Q: What surface of the target does the binder cover?

A: It covers a stretch of strands and loops near the C-terminal end of a carbohydrate-binding domain-containing protein from Leuconostoc mesenteroides. Hydrophobic side chains lie there alongside several acidic ones. The design is a 70-residue minibinder.

Q: These are the starting sequences.

Target: MTDTTSNTLNASTGNTSNITFNSSSATITGDGATSDGNTVTISEAGTYNIEGTATDAQIIVNAPVTAAVKLVFNNVDLANQIGAVLNGNQFGSLAIEVVGTNNITTSVVVEDEESLDTINPNGAIYANGDLTIDGDGTLNISSTMNGISSDGTLTINSGTLNITKSYEALEGEIVLISQ

Binder: MVKINAYSYIFDDIIVNPAAANKKTKEVVIVFVDKDGNIVDVKSIPTDKKAHEFTEEDLKEIYEEYKKER

Structure prediction before any mutation:
């Protein structure tokens, strides 16, 4: 092996955990995440496999700025009426792998379009930094805010994104879409 | 393979989709999709508009320019 400078922010250097949403509270196996009802906070590097259904779901990534965090959306059906379903607040790197068919819905009340420029997090899926979308699955998004929003580079490498309702479907400082 | 389905218009069986907003460059990324769902072109258009503000008329002008290059 001649390349030992591999990205140390790779999620493979952290936890492998499972998060299952349900009608009452998310259950978690493995380290690096905690739940309070269907609010899950991820605080460490790792790969977090996520499944299940909840109408009041929130995933908060609040990990060190050196942490590589990978979320696997594996047939989730998650909704939130007061904010983003995924709030990537802090991390070193953040990636979402889309597996199977996933539904993400937000129904946050937005009083006018001007307020959307100041709403934070502004998206059904939001990252305060770079965000990468991977996987060959389907991600269906219906949002009263942006669909997927990144405060950095939003990179779409693979997958089917059906954004049936949103303000901006995809927004970032730069959005890169693979052909 | 990437497929993105969002607000769009169809001209001559080509879907013209203002799929993304680039804040750093002040551009909207237009994705052109054929009837089989394949992305056949991606263009970044400098604009002060948000992607959702593009009208059918705006997208028709963009499509006509795309057609000239083909």
């Amino acid at each position: 092996m001649t390349d030992t400078t591999s990205n140390t922010l790779n999620a493979s250097t952290g936890n492998t955990s499972n998060i299952t949403f349900n009608s009452s509270s998310a259950t978690i196996t493995g380290d690096g995440a905690t739940s309070d009802g269907n609010t899950v906070t991820i605080s460490e590097a790792g790969t977090y496999n996520i499944e299940g259904t909840a109408t009041d779901a929130q995933i908060i990534v609040n990990a060190p700025v050196t942490a590589a965090v990978k979320l696997v959306f594996n047939n989730v059906d998650l909704a939130n009426q007061i904010g983003a379903v995924l709030n990537g607040n802090q991390f070193g790197s953040l990636a979402i792998e889309v597996v199977g068919t996933n539904n993400i819905t937000t129904s946050v009340v937005v009083e006018d379009e001007e307020s959307l420029d100041t709403i934070n997090p502004n998206g059904a899926i939001y990252a305060n930094g770079d965000l990468t979308i991977d996987g060959d699955g389907t991600l269906n998004i219906s949002s009263t805010m942006n669909g997927i929003s990144s405060d950095g580079t939003l990179t779409i490498n693979s997958g089917t994104l059906n954004i049936t309702k949103s303000y901006e479907a995809l927004e970032g400082e730069i959005v890169l879409i693979s052909q | 393979m990437v497929k993105i389905n969002a607000y769009s218009y169809i001209f001559d069986d080509i879907i013209v989709n203002p799929a993304a907003a680039n804040k750093k460059t002040k551009e909207v990324v237009i994705v052109f999709v054929d009837k089989d769902g394949n992305i056949v072109d991606v263009k970044s258009i400098p604009t002060d508009k948000k992607a959702h503000e593009f009208t059918e008329e705006d997208l028709k002008e963009i499509y006509e320019e795309y057609k000239k290059e083909r």

How is each mutant judged?

A: It is compared with the template, the best design so far. All structures and effects come from computational prediction, and none has been confirmed by experiment.

Q: What happens with Ala21 to Pro and Val40 to Ala in the binder?

A: Ala21, in strand 3, touches the target's Glu168 and makes backbone hydrogen bonds with Leu170 and Gly172, while Val40 only grazes Gln179. The pair is expected to hurt badly, and the mutant cannot be placed reliably on the target. Proline lacks the amide hydrogen used in strand pairing, making it the likelier cause, though the mutations are not tested separately.

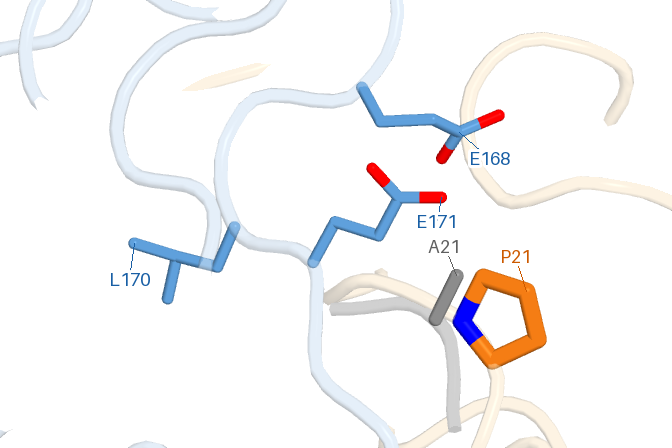
Ala21 to Pro beside the target's Glu168, Leu170 and Glu171, with the old side chain gray, the new one orange and target residues blue. The close-ups each come from a single predicted structure, whose polar contacts are dashed; the text goes by what most predictions agree on, which may be fewer bonds.

Q: And Met1 to Gly?

A: Met1, at the binder's tip, makes a backbone hydrogen bond with the target's Gly159. This mutation is expected to help, so it enters the template. Glycine keeps the bond, and the binder's Lys50 stops resting against Glu168. The methionine side chain seems dispensable, but the contacts do not explain the gain.

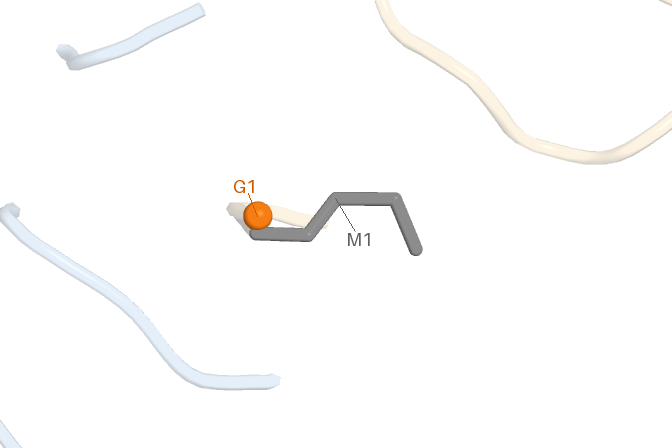
Met1 to Gly, with no target residue close enough to draw.

Q: What about Lys23 to Ile?

A: This loop lysine lies against the target's Glu171, Gly172 and Glu173, bonding to the last two through its backbone. Isoleucine is expected to hurt. The backbone bonds survive, but the side chain no longer reaches Glu173. A long, positive residue probably suits these acidic neighbors better than a branched hydrocarbon.

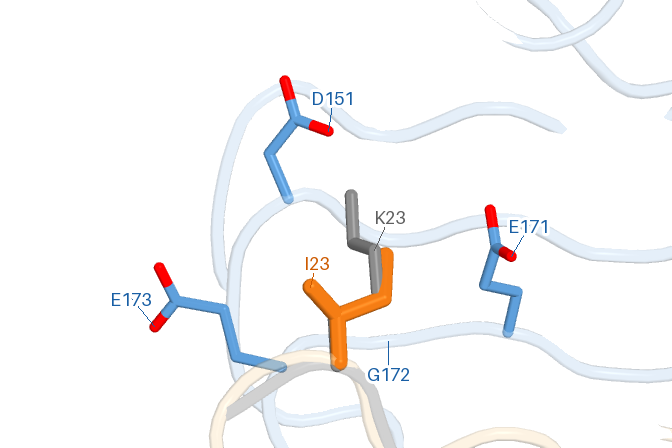
Lys23 to Ile near the target's Asp151, Glu171, Gly172 and Glu173.

Q: How does Ala19 to Ser fare?

A: Ala19, in strand 3, pairs its backbone with the target's Leu170. The mutation is expected to hurt severely. That pairing persists and the binder's Lys50 regains Glu168, so the contacts offer no clear cause. Possibly a hydroxyl is poorly accommodated near the target's hydrophobic Ile177.

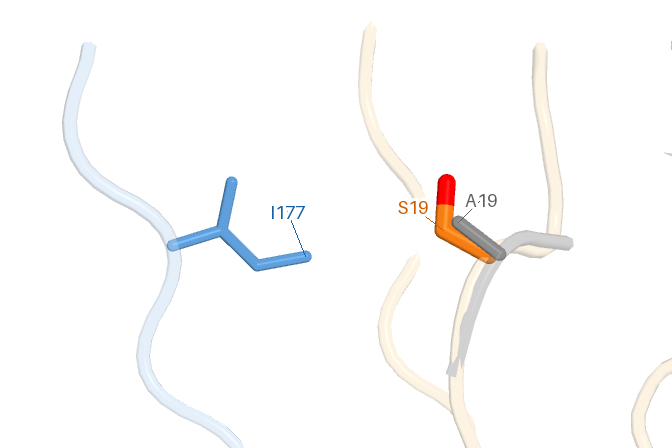
Ala19 to Ser near the target's Ile177.

Q: What of Ala6 to Leu together with Lys24 to Asn?

A: Both are loop residues. Ala6 just brushes the target's Ile163 and Ala169, while Lys24 lies along Glu173 and Ile174 and has a backbone bond to Glu173. Together the mutations are expected to hurt a great deal. Leu6 makes fuller contact with both its neighbors, but Asn24 loses Ile174 and the backbone bond, and the binder's Lys23 slips off Glu173. Loosening this loop may be the cost, although crowding by Leu6 could also contribute.

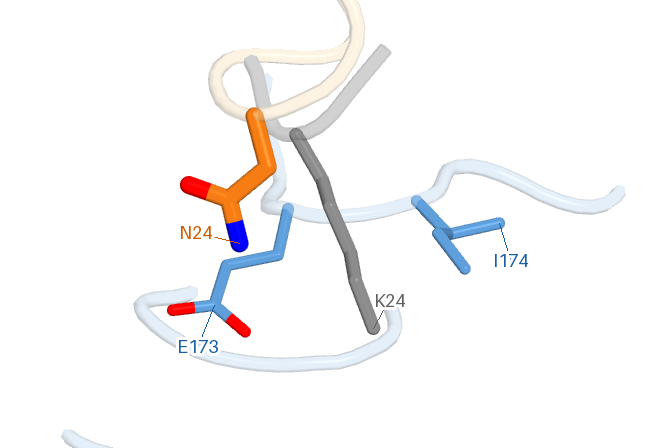
Lys24 to Asn beside the target's Glu173 and Ile174.

Q: What does His52 to Glu do?

A: In the template, this loop histidine hydrogen-bonds to the target's Glu113 and Glu168 and leans on Tyr167. Replacing it is expected to hurt sharply. Glu52 keeps none of those contacts and brings a negative charge close to Glu113. Repulsion in place of hydrogen bonding is the likely reason.

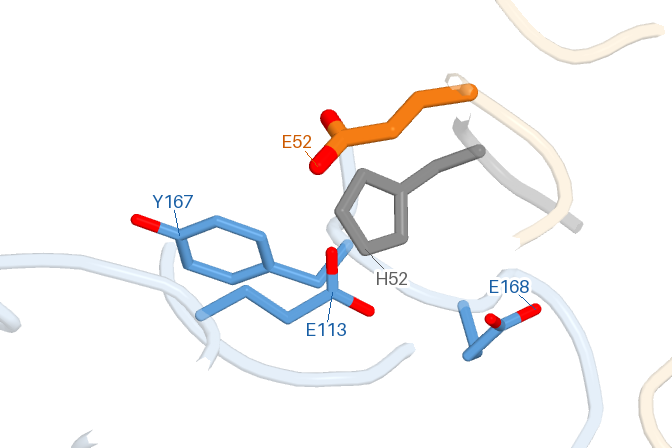
His52 to Glu with the target's Glu113, Tyr167 and Glu168.

Q: And Ala20 to Arg?

A: Ala20 sits in strand 3, its methyl group against the target's Leu170 and Val175. Arginine is expected to hurt greatly, and no dependable arrangement of the complex emerges. A long, charged side chain probably cannot fit this hydrophobic spot while the strands stay paired.

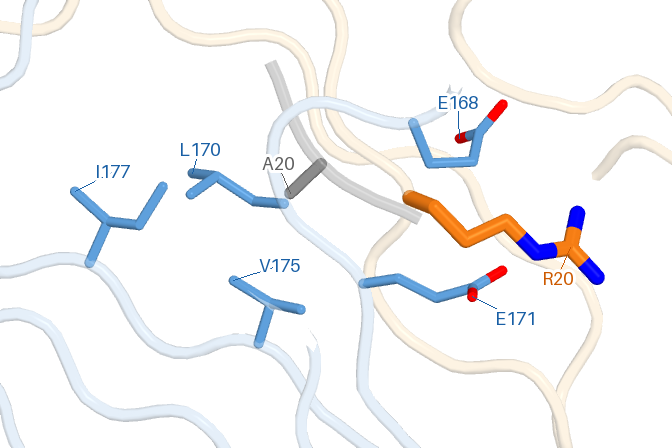
Ala20 to Arg among the target's Glu168, Leu170, Glu171, Val175 and Ile177.

Q: How about Lys50 to Arg?

A: Lys50, in a loop, forms a salt bridge with the target's Asp117 in the template. The swap is expected to hurt. Arg50 bridges to both Asp117 and Glu113, but the binder's His52 loses its backbone hydrogen bond to Glu168. The larger group may shift the loop, costing more than the added salt bridge returns.

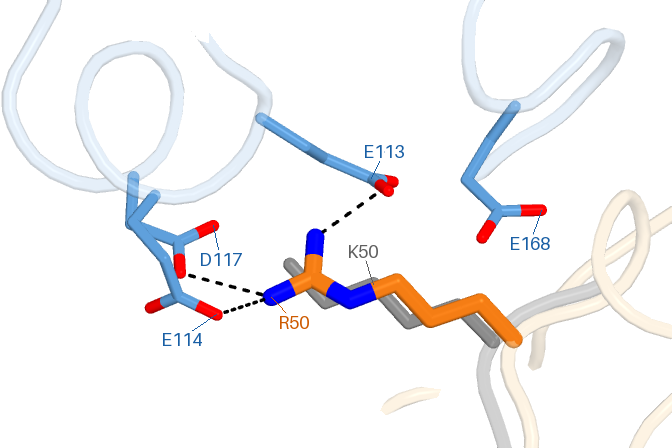
Lys50 to Arg near the target's Glu113, Glu114, Asp117 and Glu168.

Q: What follows from Lys3 to Asn with Lys24 to Leu?

A: Lys3, in strand 1, pairs its backbone with the target's Gly159 and Leu161 and touches Thr160. Lys24 holds Glu173 and Ile174 as before. The pair is expected to make little difference, and the template stays. Asn3 pairs with Leu161 and Ile163 and hydrogen-bonds to Asn162, suggesting that the strand slides along the target. Leu24 keeps the lysine's contacts, though Lys23 loses its side-chain contact with Glu173. Position 24 may need reach more than charge, but opposing effects could be cancelling.

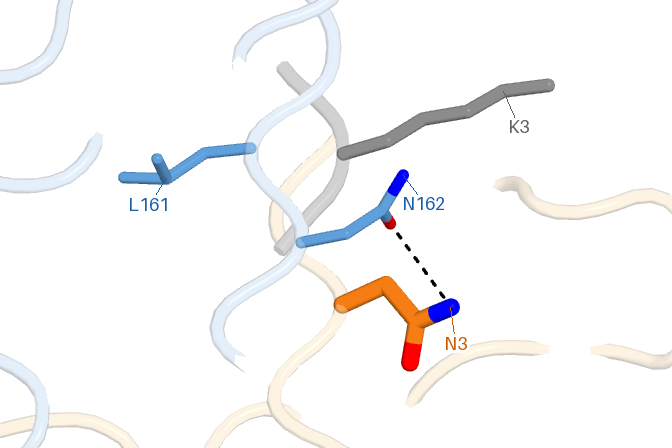
Lys3 to Asn beside the target's Leu161 and Asn162, with the old binder laid onto the new pose.

Q: What about Lys23 to Asn plus Asp41 to Ala?

A: Lys23 spans the target's Glu171 to Glu173, and Asp41, in strand 5, has only a glancing contact with Gln179. This mutant is expected to hurt predicted binding. Ala41 remains just as marginal. Asn23 gains a hydrogen bond to Glu171 but, like isoleucine, gives up the charge and the side-chain contact with Glu173. That again suggests a preference for lysine, though Ala41 may share responsibility.

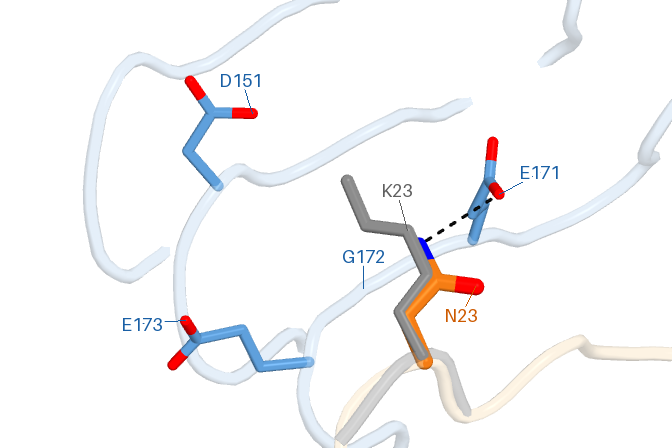
Lys23 to Asn near the target's Asp151, Glu171, Gly172 and Glu173.

Q: And Tyr7 to Pro, Thr47 to Ser and Phe54 to Leu together?

A: All three lie in binder loops, and none touches the target consistently. The combination is expected to help and becomes the template. Pro7 now meets the target's Thr164 and the binder's Lys50 settles against Glu113, while Ser47 and Leu54 stay off the interface. The loops may be better seated, but no single mutation can be credited.

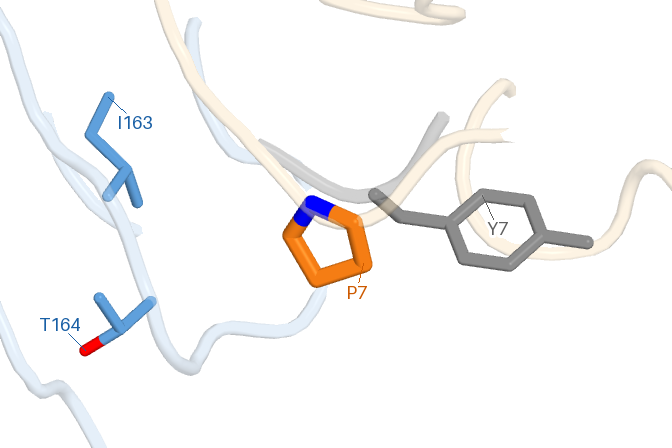
Tyr7 to Pro beside the target's Ile163 and Thr164.

Q: What happens with Val2 to Tyr?

A: Val2, in strand 1, nestles among the target's Ile156, Asn157, Ser158 and Ser178. Tyrosine is expected to hurt considerably. It touches Ile156 and Ile177 and hydrogen-bonds to the backbone of Ile156 and Ser158. However, the binder's Lys3 loses its backbone bond to Gly159, Asn5 loses its bond to Leu161, and Ile4 leaves Ile177. The ring seems to pry the strand out of place.

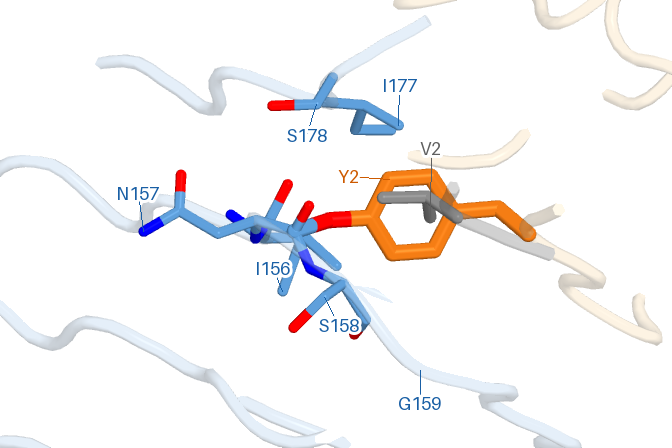
Val2 to Tyr among the target's Ile156, Asn157, Ser158, Gly159, Ile177 and Ser178.

Q: How does Asn22 to Thr compare?

A: Asn22, in strand 3, touches the target's Ile174 and hydrogen-bonds to the backbone of Val175. The mutation is expected to hurt. Threonine contacts both residues but lacks the hydrogen bond, probably because its hydroxyl cannot reach as far as the amide.

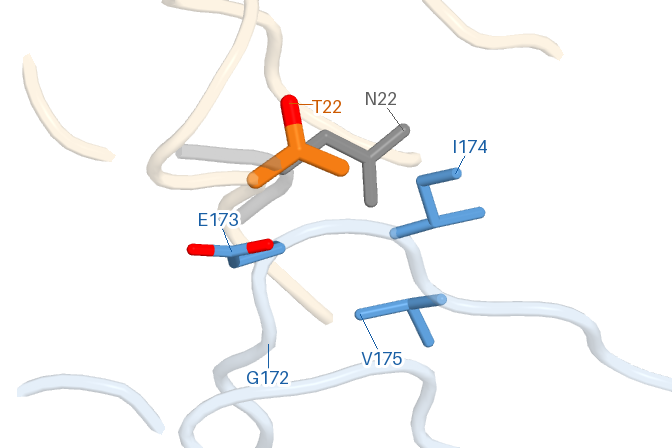
Asn22 to Thr near the target's Gly172, Glu173, Ile174 and Val175.

Q: What of Asn17 to Leu with Tyr66 to Trp?

A: Asn17 is in strand 3 and Tyr66 in the helix, neither in lasting contact with the target. The two are expected to help and are carried forward. Neither new side chain engages the target, and the binder's Ile4 loses Ile177, so the contacts leave the gain unexplained. An effect on the binder's own fold is possible.

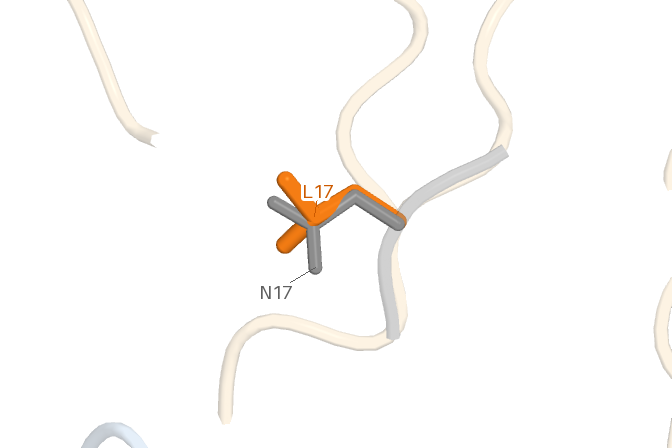
Asn17 to Leu, with no target residue near enough to show.

Q: And Ala20 to Phe with Ala21 to Arg?

A: Ala20 rests on the target's Leu170 and Val175, and Ala21 touches Glu168 and pairs with Leu170 and Gly172. This mutant is expected to hurt heavily. Phe20 keeps its hydrophobic neighbors, and Arg21 forms salt bridges with Asp117 and Glu171. Yet position 21 loses its backbone bonds, the binder's Lys23 and Lys24 lose theirs to Glu173, and Lys24 leaves Ile174. Bulk at either position, or both, likely lifts the strand away.

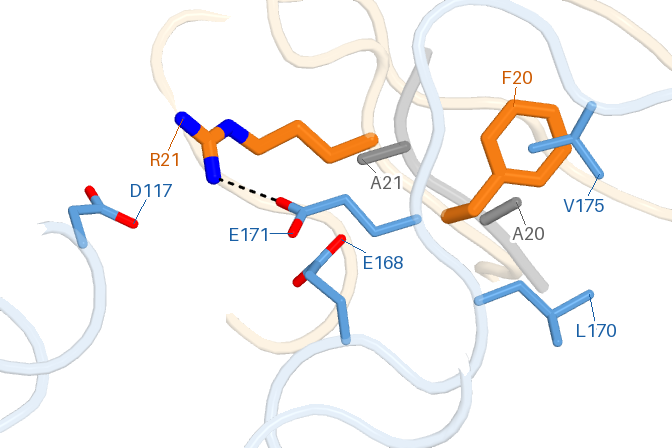
Ala21 to Arg and Ala20 to Phe near the target's Asp117, Glu168, Leu170, Glu171 and Val175.

Q: Which design is best overall?

A: It is the template carrying Met1 to Gly, Tyr7 to Pro, Asn17 to Leu, Thr47 to Ser, Phe54 to Leu and Tyr66 to Trp. Its predicted binding is far better than the starting design's, and its interface is modelled with confidence.

Final binder: GVKINAPSYIFDDIIVLPAAANKKTKEVVIVFVDKDGNIVDVKSIPSDKKAHELTEEDLKEIYEEWKKER

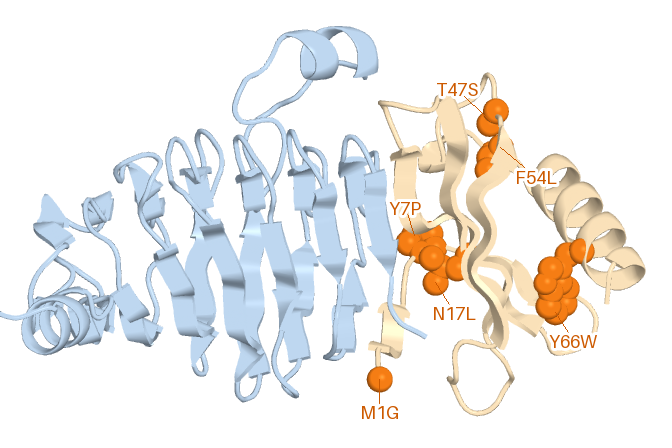
The whole final complex, with the target pale blue, the binder pale orange and side chains that differ from the start as orange spheres.

Q: What does this target want from a binder?

A: The predictions favor intact backbone pairing, with binder residues 3 and 5 along the target's Gly159 to Ile163, and residues 19 to 24 along Leu170 to Val175. They prefer a compact valine at binder position 2, alanines at 19 to 21, and an asparagine at 22 that reaches the target's backbone. Position 24 seems to need enough side chain to meet the target's Ile174. Facing the acidic residues, they favor Lys23, Lys50 and His52.

They disfavor bulk or proline within these paired segments, serine at 19 and negative charge at 52. Extra salt bridges or side-chain hydrogen bonds do not appear to repay the loss of backbone bonds. The predicted gains come from positions whose original side chains have little or no contact with the target, with the central contacts left in place.